A binder to this site on ribosomal RNA large subunit methyltransferase E, from Wolbachia pipientis wMel, has to cover a hydrophobic helical surface while accommodating the charged and polar side chains around it, many of them acidic. A series of nanobody variants was ranked against the site, each compared with the best design so far, called the reference. Whether binding rose or fell was a computed prediction, as were all the structures, and none of it was checked by measurement.

Target sequence: MNDQYVQKTSKDGYRSRSAYKLVEMDNKFKLFQEGQKIIDLGASPGGWSQVASQKGANVVALDIKPMNAINGVEFIQCDIINEFEILREKFKDQKFDVILSDMAPESCGLKSLDHIRIMLLCEAALNFAKHFLSHGGTFVVKIFQGESDKDFCNELKKMFKTVKYFKPKSSRSESTEMYLVSLGFIGSKPSI

Starting nanobody, numbered sequentially like the target: EVQLLESGGGEVQPGGSLRLSCAASGFTFSNSFLSWYRQAPGKQREWVSVILIFGRTFYAESVKGRFTISRDNAKNTLYLQMSSLRAEDTAVYYCAKLELRGFGTYGNEFNYWGQGTLVTVKP

A model of the two together, with the target as the first chain:
């Protein structure tokens, strides 16, 4: 593919063009400050981890897929749902300032099924954030525009002071991908 | 060990209703994606419905508006309320705990399954 962002990615040393989406969000929302503790969910091959680390954050990258090492980034190969107790033991009482998710399923060619799969990943990421995000923390998650994104956004609004949709300029023009940028974590309602 | 036990199946007239239950143990129920599948005679097992961790639900087109999935985290129990039943709904219904990787076209590759409960809708 001769996408201008693919060529720029190689020149700038990023592992994926998705890095520019996170740069755009940081420019707009000021996601990163030096010394923050950040989790990058679905991090492989590492583009988002590179961006966060270059901003001076302490990054922990999680993915079911392997990832080549990035200097200054801790990588844990794991399934954040099925290996949750291992992660809970590893992190104990630690909390993180920013939790990022660019997770998406591999497309199966059926838009309604792909939407359900992305929502499953969004809820896995939100469940992770519920347990490990600091009060006042930031959660960034990929969504695809569809039937259930408004309901998911409304769920985030119960847990965060501010929730904003963001469509990156670096996204391909035919993509329905968007991001929900959630600021000021206040916790979750008890499940009654 | 993950255990899933379905109940509530039986015979019903067309247009009738049934409520299926799935008692779960051996895992953290509230952190799990839970689903119903069914297998009609001579057919592949097909996905029916899923409920996500925060209560979002999705349905196969063939059952949308007639079936309602729900969960009770306090009782570790998944439910399927079926109404307006049709002959084509006749199948063995399975409760499933989904692996993150297992949701997709093959539906059952990385799932934990119950033994199933038979639903028969009379012609």
């Amino acid at each position: 593919m001769n996408d201008q962002y693919v060529q720029k990615t190689s020149k700038d040393g990023y592992r994926s063009r998705s890095a520019y989406k996170l740069v755009e969000m940081d420019n707009k929302f000021k996601l990163f400050q030096e010394g923050q503790k950040i989790i990058d969910l679905g991090a492989s091959p590492g583009g988002w981890s590179q961006v966060a680390s270059q901003k001076g954050a302490n990054v922990v990258a999680l993915d079911i897929k392997p990832m080549n090492a990035i200097n200054g980034v801790e990588f844990i190969q794991c399934d954040i749902i099925n290996e949750f107790e291992i992660l809970r033991e590893k992190f104990k009482d630690q909390k993180f300032d920013v939790i990022l998710s660019d997770m998406a399923p591999e497309s199966c060619g059926l838009k309604s099924l792909d939407h359900i799969r992305i929502m499953l990943l969004c809820e896995a990421a939100l469940n992770f954030a519920k347990h490990f995000l600091s009060h006042g923390g930031t959660f960034v998650v990929k969504i695809f525009q569809g039937e259930s994104d408004k309901d998911f956004c409304n769920e985030l609004k119960k847990m965060f002071k501010t929730v904003k949709y963001f469509k990156p300029k670096s996204s391909r023009s035919e993509s329905t991908e968007m991001y929900l940028v959630s600021l000021g974590f206040i916790g979750s309602k008890p499940s009654i | 060990e993950v255990q899933l036990l379905e109940s509530g199946g039986g015979e019903v007239q067309p247009g009738g209703s049934l409520r299926l239950s799935c008692a779960a143990s051996g895992f953290t129920f509230s952190n799990s994606f839970l689903s119903w599948y069914r297998q009609a005679p001579g057919k592949q097992r097909e996905w029916v419905s899923v409920i996500l961790i925060f209560g979002r639900t999705f349905y196969a087109e063939s059952v949308k508006g007639r079936f309602t999935i729900s969960r009770d985290n306090a009782k570790n129990t998944l439910y399927l309320q079926m109404s307006s039943l049709r002959a084509e709904d006749t199948a063995v219904y399975y409760c499933a705990k989904l692996e993150l990787r297992g949701f997709g076209t093959y539906g059952n590759e990385f799932n934990y399954w119950g033994q199933g409960t038979l639903v028969t809708v009379k012609p």

In the starting model, binder F33, W47, L52, F58 and F103 covered the patch around target I116, M119 and L120. The backbone of binder I53 and F54 hydrogen-bonded to target E123.

The first variant combined V50→W in CDR2 with L100→M and R101→H in CDR3. The original residues had grazed target I116 and packed against L121 and I64, respectively. As for predicted binding, it was essentially unaffected, and the reference stayed. W50 lay against target I116 and L120, and M100 reached D79, I81 and L120, but binder F103 came away from target L113 and I116. The gains and losses may have cancelled.

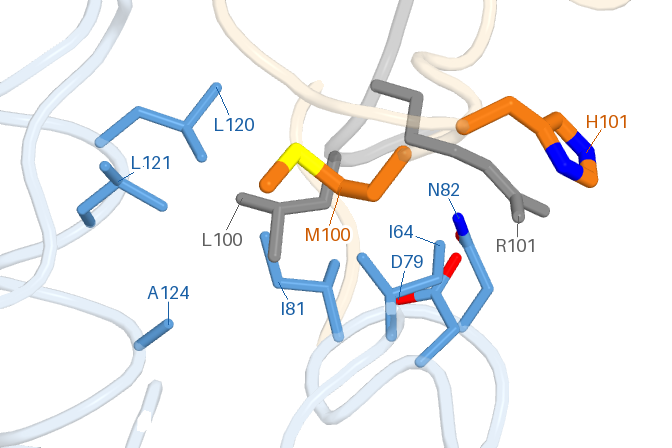
L100→M and R101→H near target I64, D79, I81 and L121, with old side chains gray, new ones orange and target residues blue. Dashes in these pictures mark polar contacts in a single prediction; the text goes by what most predictions agree on, which may be fewer bonds.

L100→D alone replaced the leucine resting on target L121. The prediction was that, were this substitution made, binding would improve, and the variant became the reference. D100 sat close to the like charge of target D79, and binder R101 left target I64, so the contacts did not explain the gain.

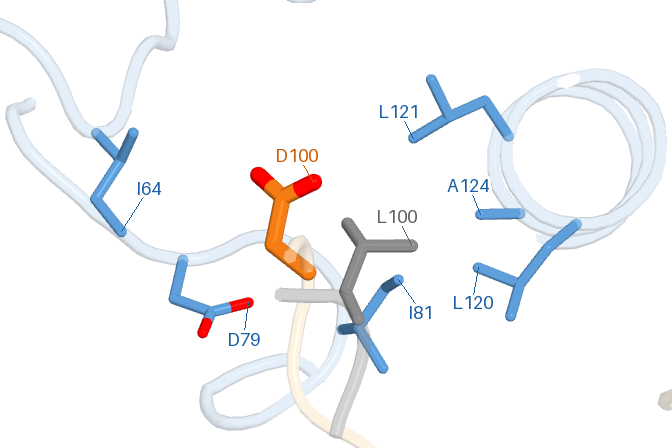
L100→D with target D79, I81 and L121.

G104→D gave a side chain to a CDR3 position that only brushed target R117. With it introduced, binding was expected to stay about the same, and glycine was kept. The aspartate also only brushed R117, apparently making little use of the opposite charge.

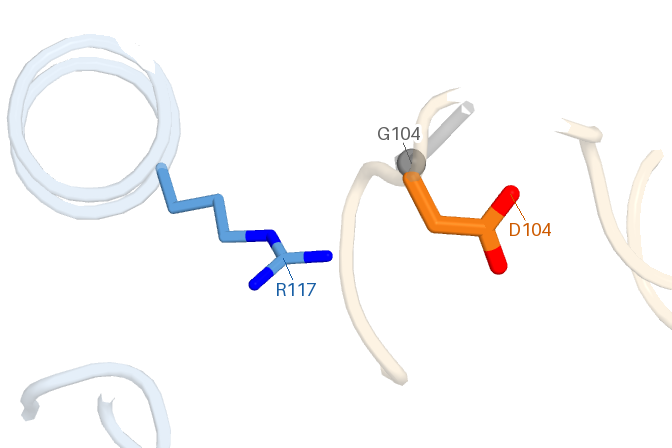
G104→D beside target R117.

E99→K reversed the charge of a CDR3 residue that packed against target N82 and lay near D79. Incorporating it reduced predicted affinity, and it was dropped. K99 made a backbone hydrogen bond to target N82, and the like-charge pairing was gone. Both changes looked helpful, which left the decline unexplained.

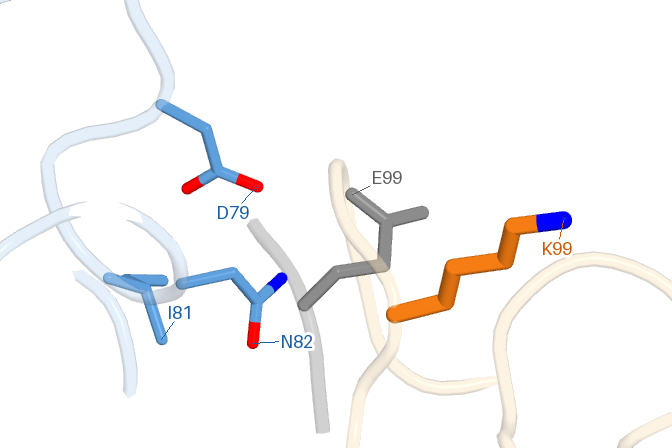
E99→K with target D79, I81 and N82.

L52→H, F58→H and T105→V came together. In CDR2, L52 had rested on target M119, L120 and E123, and F58 on I116, while T105 in CDR3 had skimmed L113. This variant was predicted to bind far worse and was set aside. It could not be placed reliably on the target. Polar histidines may have suited the hydrophobic patch poorly, though no substitution was isolated.

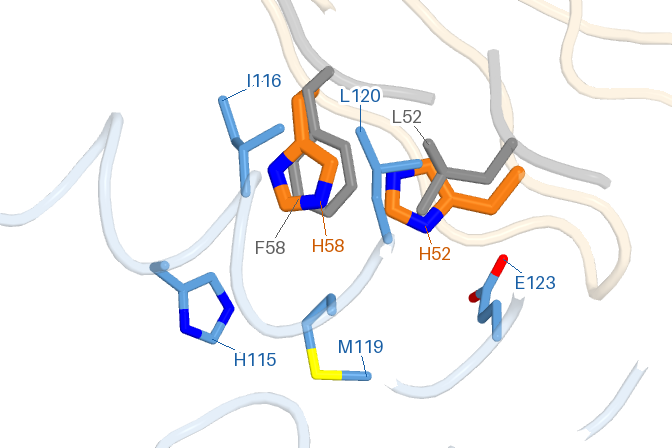
L52→H and F58→H with target I116, M119, L120 and E123.

L52→R changed only the leucine lying over target M119, L120 and E123. With arginine in place, modelled binding was far weaker than for the reference, so leucine stayed. Again no dependable bound arrangement emerged. Although target E123 offered an opposite charge, the position probably needed a compact nonpolar side chain, which would also fit the histidine result.

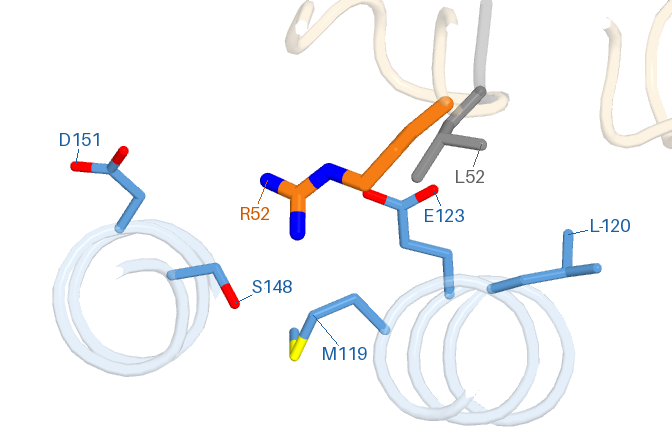
L52→R with target M119, L120, E123 and D151.

The next variant carried S32→H, F58→Y and T105→E. S32 in CDR1 had no persistent contact, F58 lay on target I116, and T105 hardly reached L113. Here predicted binding improved, and all three entered the reference. H32 packed against target I81, and binder E105 against target L113. Y58 kept target I116, added M119 and hydrogen-bonded to S148. Tyrosine can suit the edge of a hydrophobic patch, offering both a ring and a hydroxyl, but the credit belonged to the set.

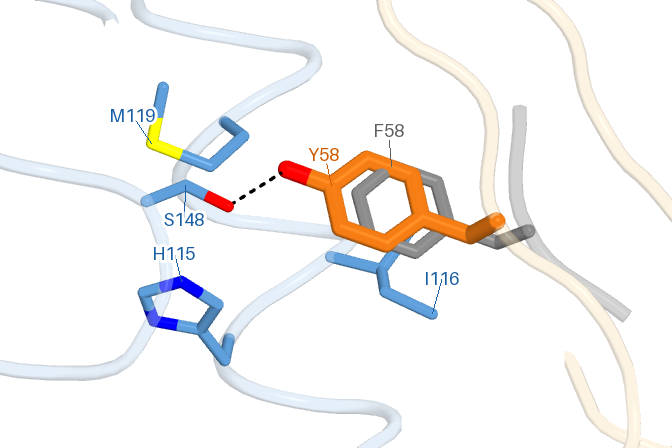
F58→Y with target H115, I116, M119 and S148.

N31→H, Y58→I and R101→Y followed. N31 in CDR1 had touched target F84 and hydrogen-bonded to N127, Y58 had engaged target I116, M119 and S148, and R101 lay on target I64. Were these made, the model indicated, binding would be severely compromised, and none was kept. H31 bonded to target H131, and Y101 spread over target I64, I80, I81 and L121. However, the hydrogen bonds to N127 and S148 disappeared, as did the salt bridge from binder R56 to target E123. Those polar losses may have outweighed the added packing.

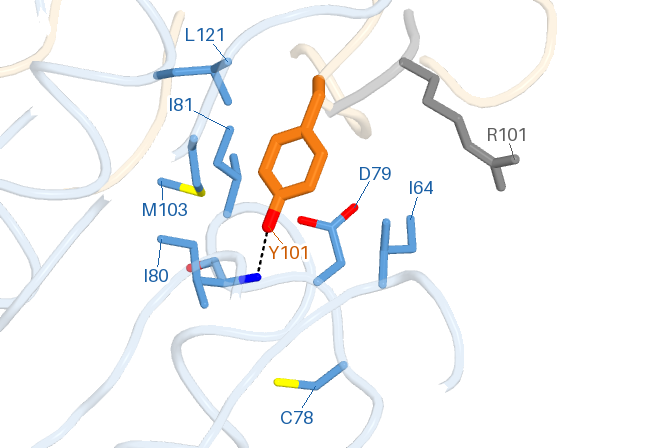
R101→Y with target I64, I80, I81 and L121.

F110→Y added a hydroxyl to a CDR3 ring with no lasting target contact. Once it was introduced, computed binding stayed about the same, and the reference stood. The tyrosine did not engage the target either, which probably accounted for the result.

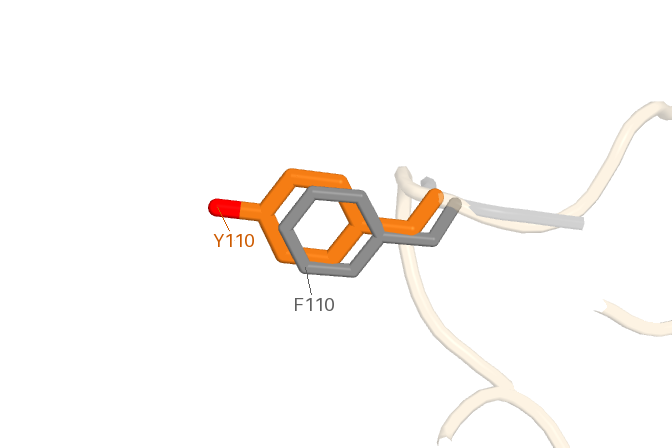
F110→Y, with no target residue near enough to draw.

F103→E replaced the CDR3 ring that lay across target L113, I116, R117 and L120, at a position also making a backbone hydrogen bond to R117. Incorporating it sharply reduced predicted affinity, and F103 was retained. The binder shifted on the target, with E103 lying against target I64 instead. A charged side chain presumably could not replace the ring's broad nonpolar cover.

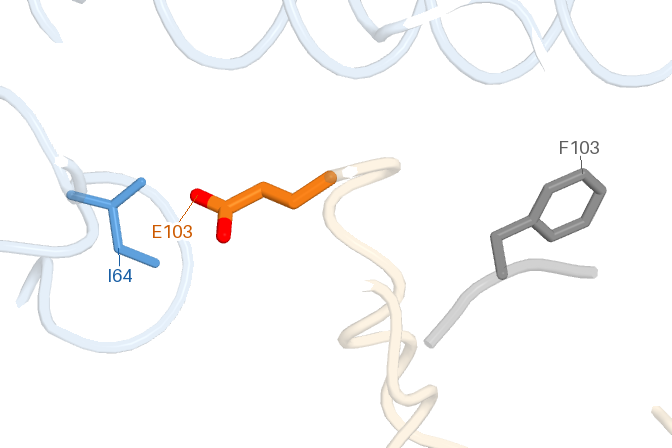
F103→E near target I64, with the old binder overlaid on the new pose.

S30→L altered a CDR1 serine that had no regular partner on the target. The variant was predicted to bind about equally well and was not adopted. Leucine found no partner either, so its extra hydrophobic surface probably went unused.

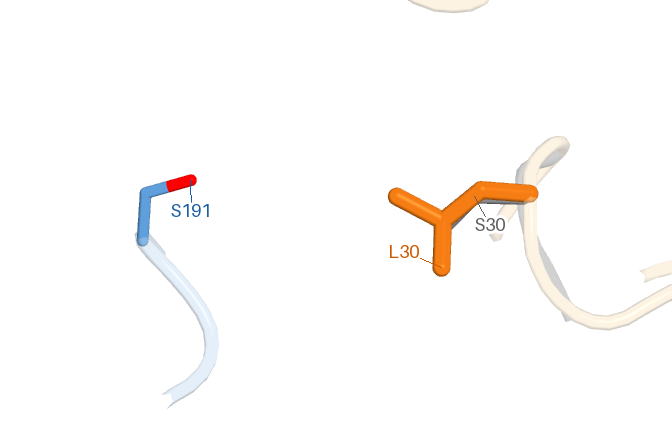
S30→L near target S191.

L52→T, R56→Y and F103→I were made together. L52 had covered target M119, L120 and E123, R56 had formed a salt bridge with E123, and F103 had spanned target L113, I116, R117 and L120. With these in place, computed binding was much weaker than for the reference, which was kept. T52 hydrogen-bonded to target E123 but lost M119, and Y56 exchanged the salt bridge for hydrogen bonds to target E155 and the D151 backbone. I103 moved off target L113 and I116 toward I81 and L121. Poorer coverage of the central helix was a plausible cause, but the effects could not be separated.

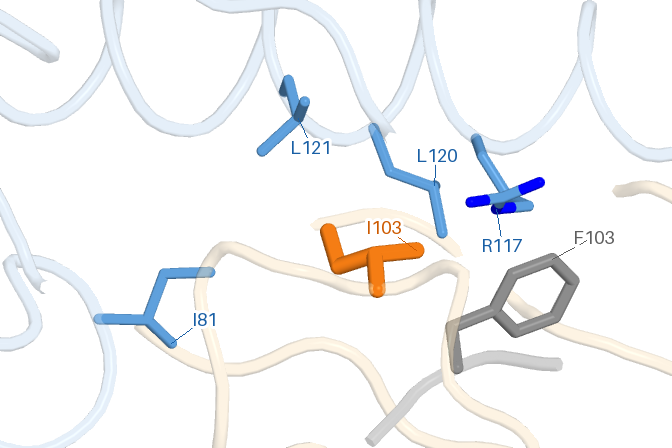
F103→I with target I81, R117, L120 and L121, the old binder overlaid on the new pose.

Another variant joined T28→N, V50→F and E105→I. T28 had hydrogen-bonded to target E85, V50 had grazed target I116, and E105 had rested on target L113. For this combination, predicted binding suffered badly, and it was discarded. The model gave no trustworthy placement, so contacts could not show which substitution was responsible.

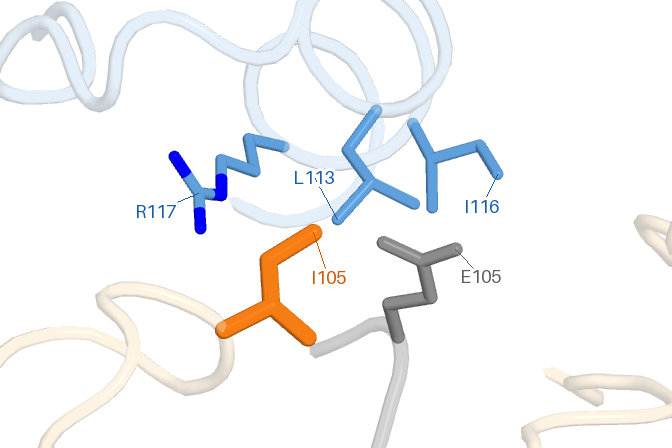
E105→I with target L113, I116 and R117, the old binder overlaid on the new pose.

F54→Y modified the CDR2 ring set among target E123, L126, N127 and K130. If it were made, binding was expected to be greatly compromised, so phenylalanine remained. Y54 kept those neighbours and added a hydrogen bond to N127. Elsewhere, binder I53, R56 and Y58 lost interactions with target N127, E123 and S148, respectively. Accommodating the hydroxyl may have disturbed the rest of CDR2.

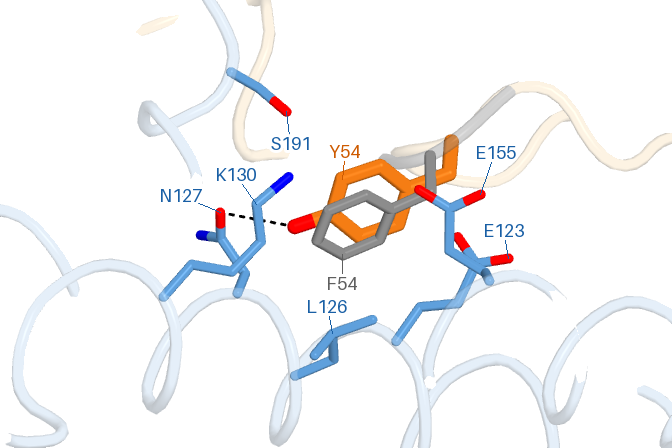
F54→Y with target E123, L126, N127 and K130.

L34→M exchanged a CDR1 residue that made no sustained contact with the target. On its introduction, binding was predicted to stay about the same, and the reference was unchanged. Methionine also stayed out of the interface, consistent with a conservative swap at a position the target did not reach.

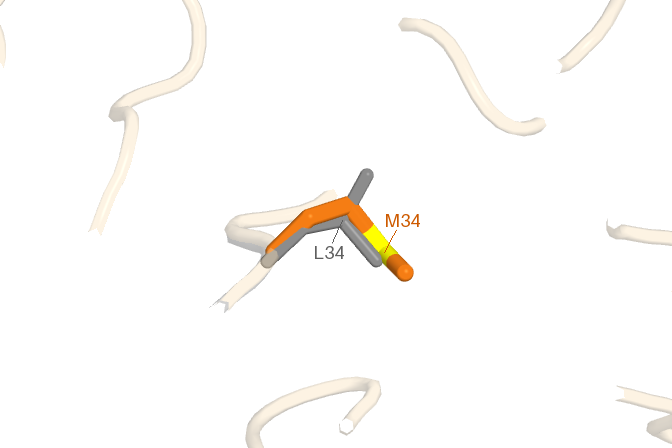
L34→M, with no target residue close enough to show.

E105→F put a ring where glutamate had lain against target L113. Incorporating it did not appreciably alter predicted affinity, and glutamate stayed. F105 reached target L110, S112 and L113, while binder W47 lost L113 and binder F33 lost target E123 and A124. Packing seemed to have been redistributed without net benefit.

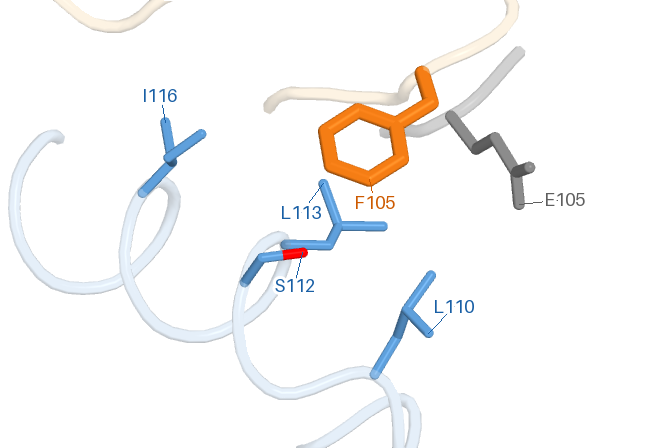
E105→F with target L110, S112, L113 and I116.

N31→D placed a charge on the residue that touched target F84 and hydrogen-bonded to N127. This variant bound better in the prediction and became the reference. D31 preserved both interactions and added a salt bridge to target R88 and a hydrogen bond to H131. Being nearly the shape of asparagine, aspartate could probably use the nearby positive charge without upsetting the fit.

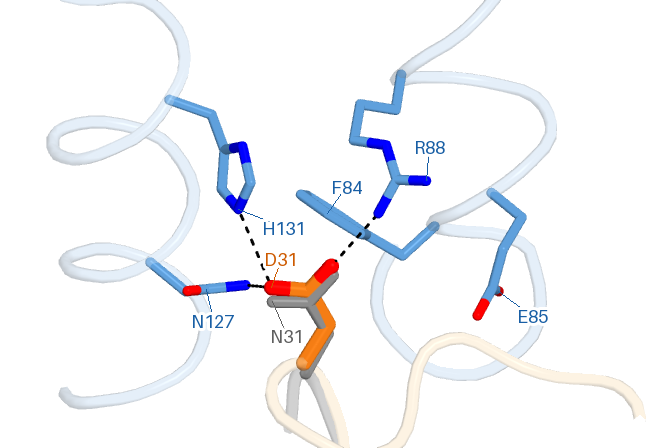
N31→D with target F84, R88, N127 and H131.

F110→Y was tried on this new reference, where F110 still lacked a stable contact. With it in place, modelled binding was about the same as for the reference, and it was not kept. As before, the likely reason was that the tyrosine stayed clear of the target.

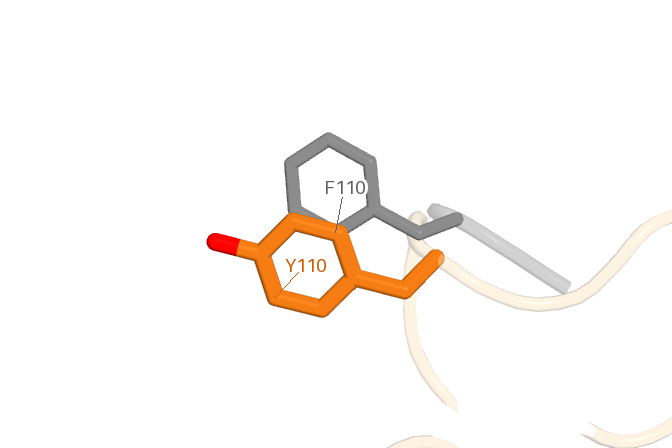
F110→Y, with no target residue within drawing distance.

F103→D put a short acid in place of the ring covering target L113, I116, R117 and L120. Predicted binding suffered heavily, and the reference stood. D103 formed a salt bridge with target R117 but gave up the hydrophobic neighbours. As with glutamate, charge apparently could not make up for the lost packing.

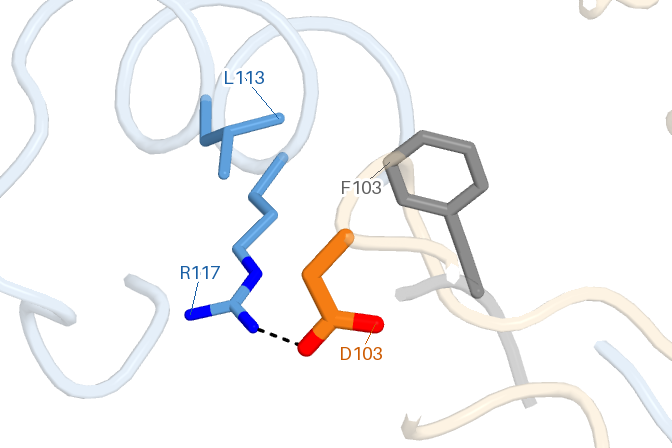
F103→D with target L113 and R117, the old binder overlaid on the new pose.

The best design overall carried N31→D, S32→H, F58→Y, L100→D and T105→E. It ranked far above the start in predicted binding, and its interface was modelled with confidence.

Final sequence: EVQLLESGGGEVQPGGSLRLSCAASGFTFSDHFLSWYRQAPGKQREWVSVILIFGRTYYAESVKGRFTISRDNAKNTLYLQMSSLRAEDTAVYYCAKLEDRGFGEYGNEFNYWGQGTLVTVKP

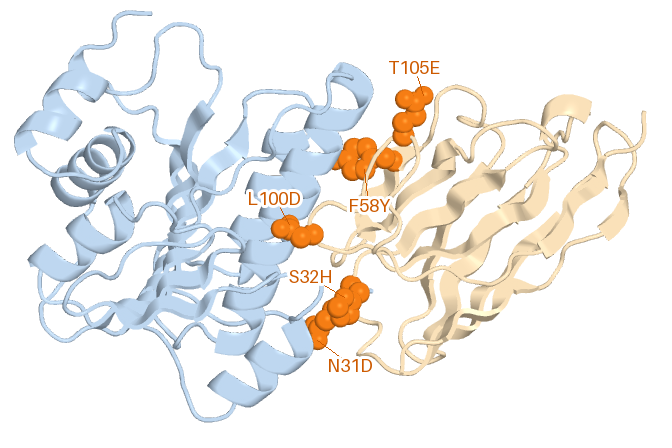
The whole final complex, with the target pale blue, the binder pale orange and side chains that differ from the start as orange spheres.

The predictions favored a nonpolar centre on the binder: L52 over target M119 and L120, F103 across target L113, I116, R117 and L120, and F54 beside target L126. Binder F33 and W47 completed this surface but were never varied. At the rim, the favored residues were polar ones with matching partners, most clearly D31 facing target R88, N127 and H131. Binder R56 paired with target E123, D151 and E155, and binder Y58 bonded to target S148, although neither position was tested alone. H32 and E105 were favored only as a set with Y58. Acids at binder 99 and 100 were preferred despite nearby target D79, for reasons the contacts did not reveal.

The predictions argued against arginine at binder 52, acids at 103, a hydroxyl on the ring at 54 and lysine at 99, and showed no benefit from the substitutions at 30, 34, 104 and 110. Overall, they favored adding polar interactions at the rim while leaving the hydrophobic centre intact.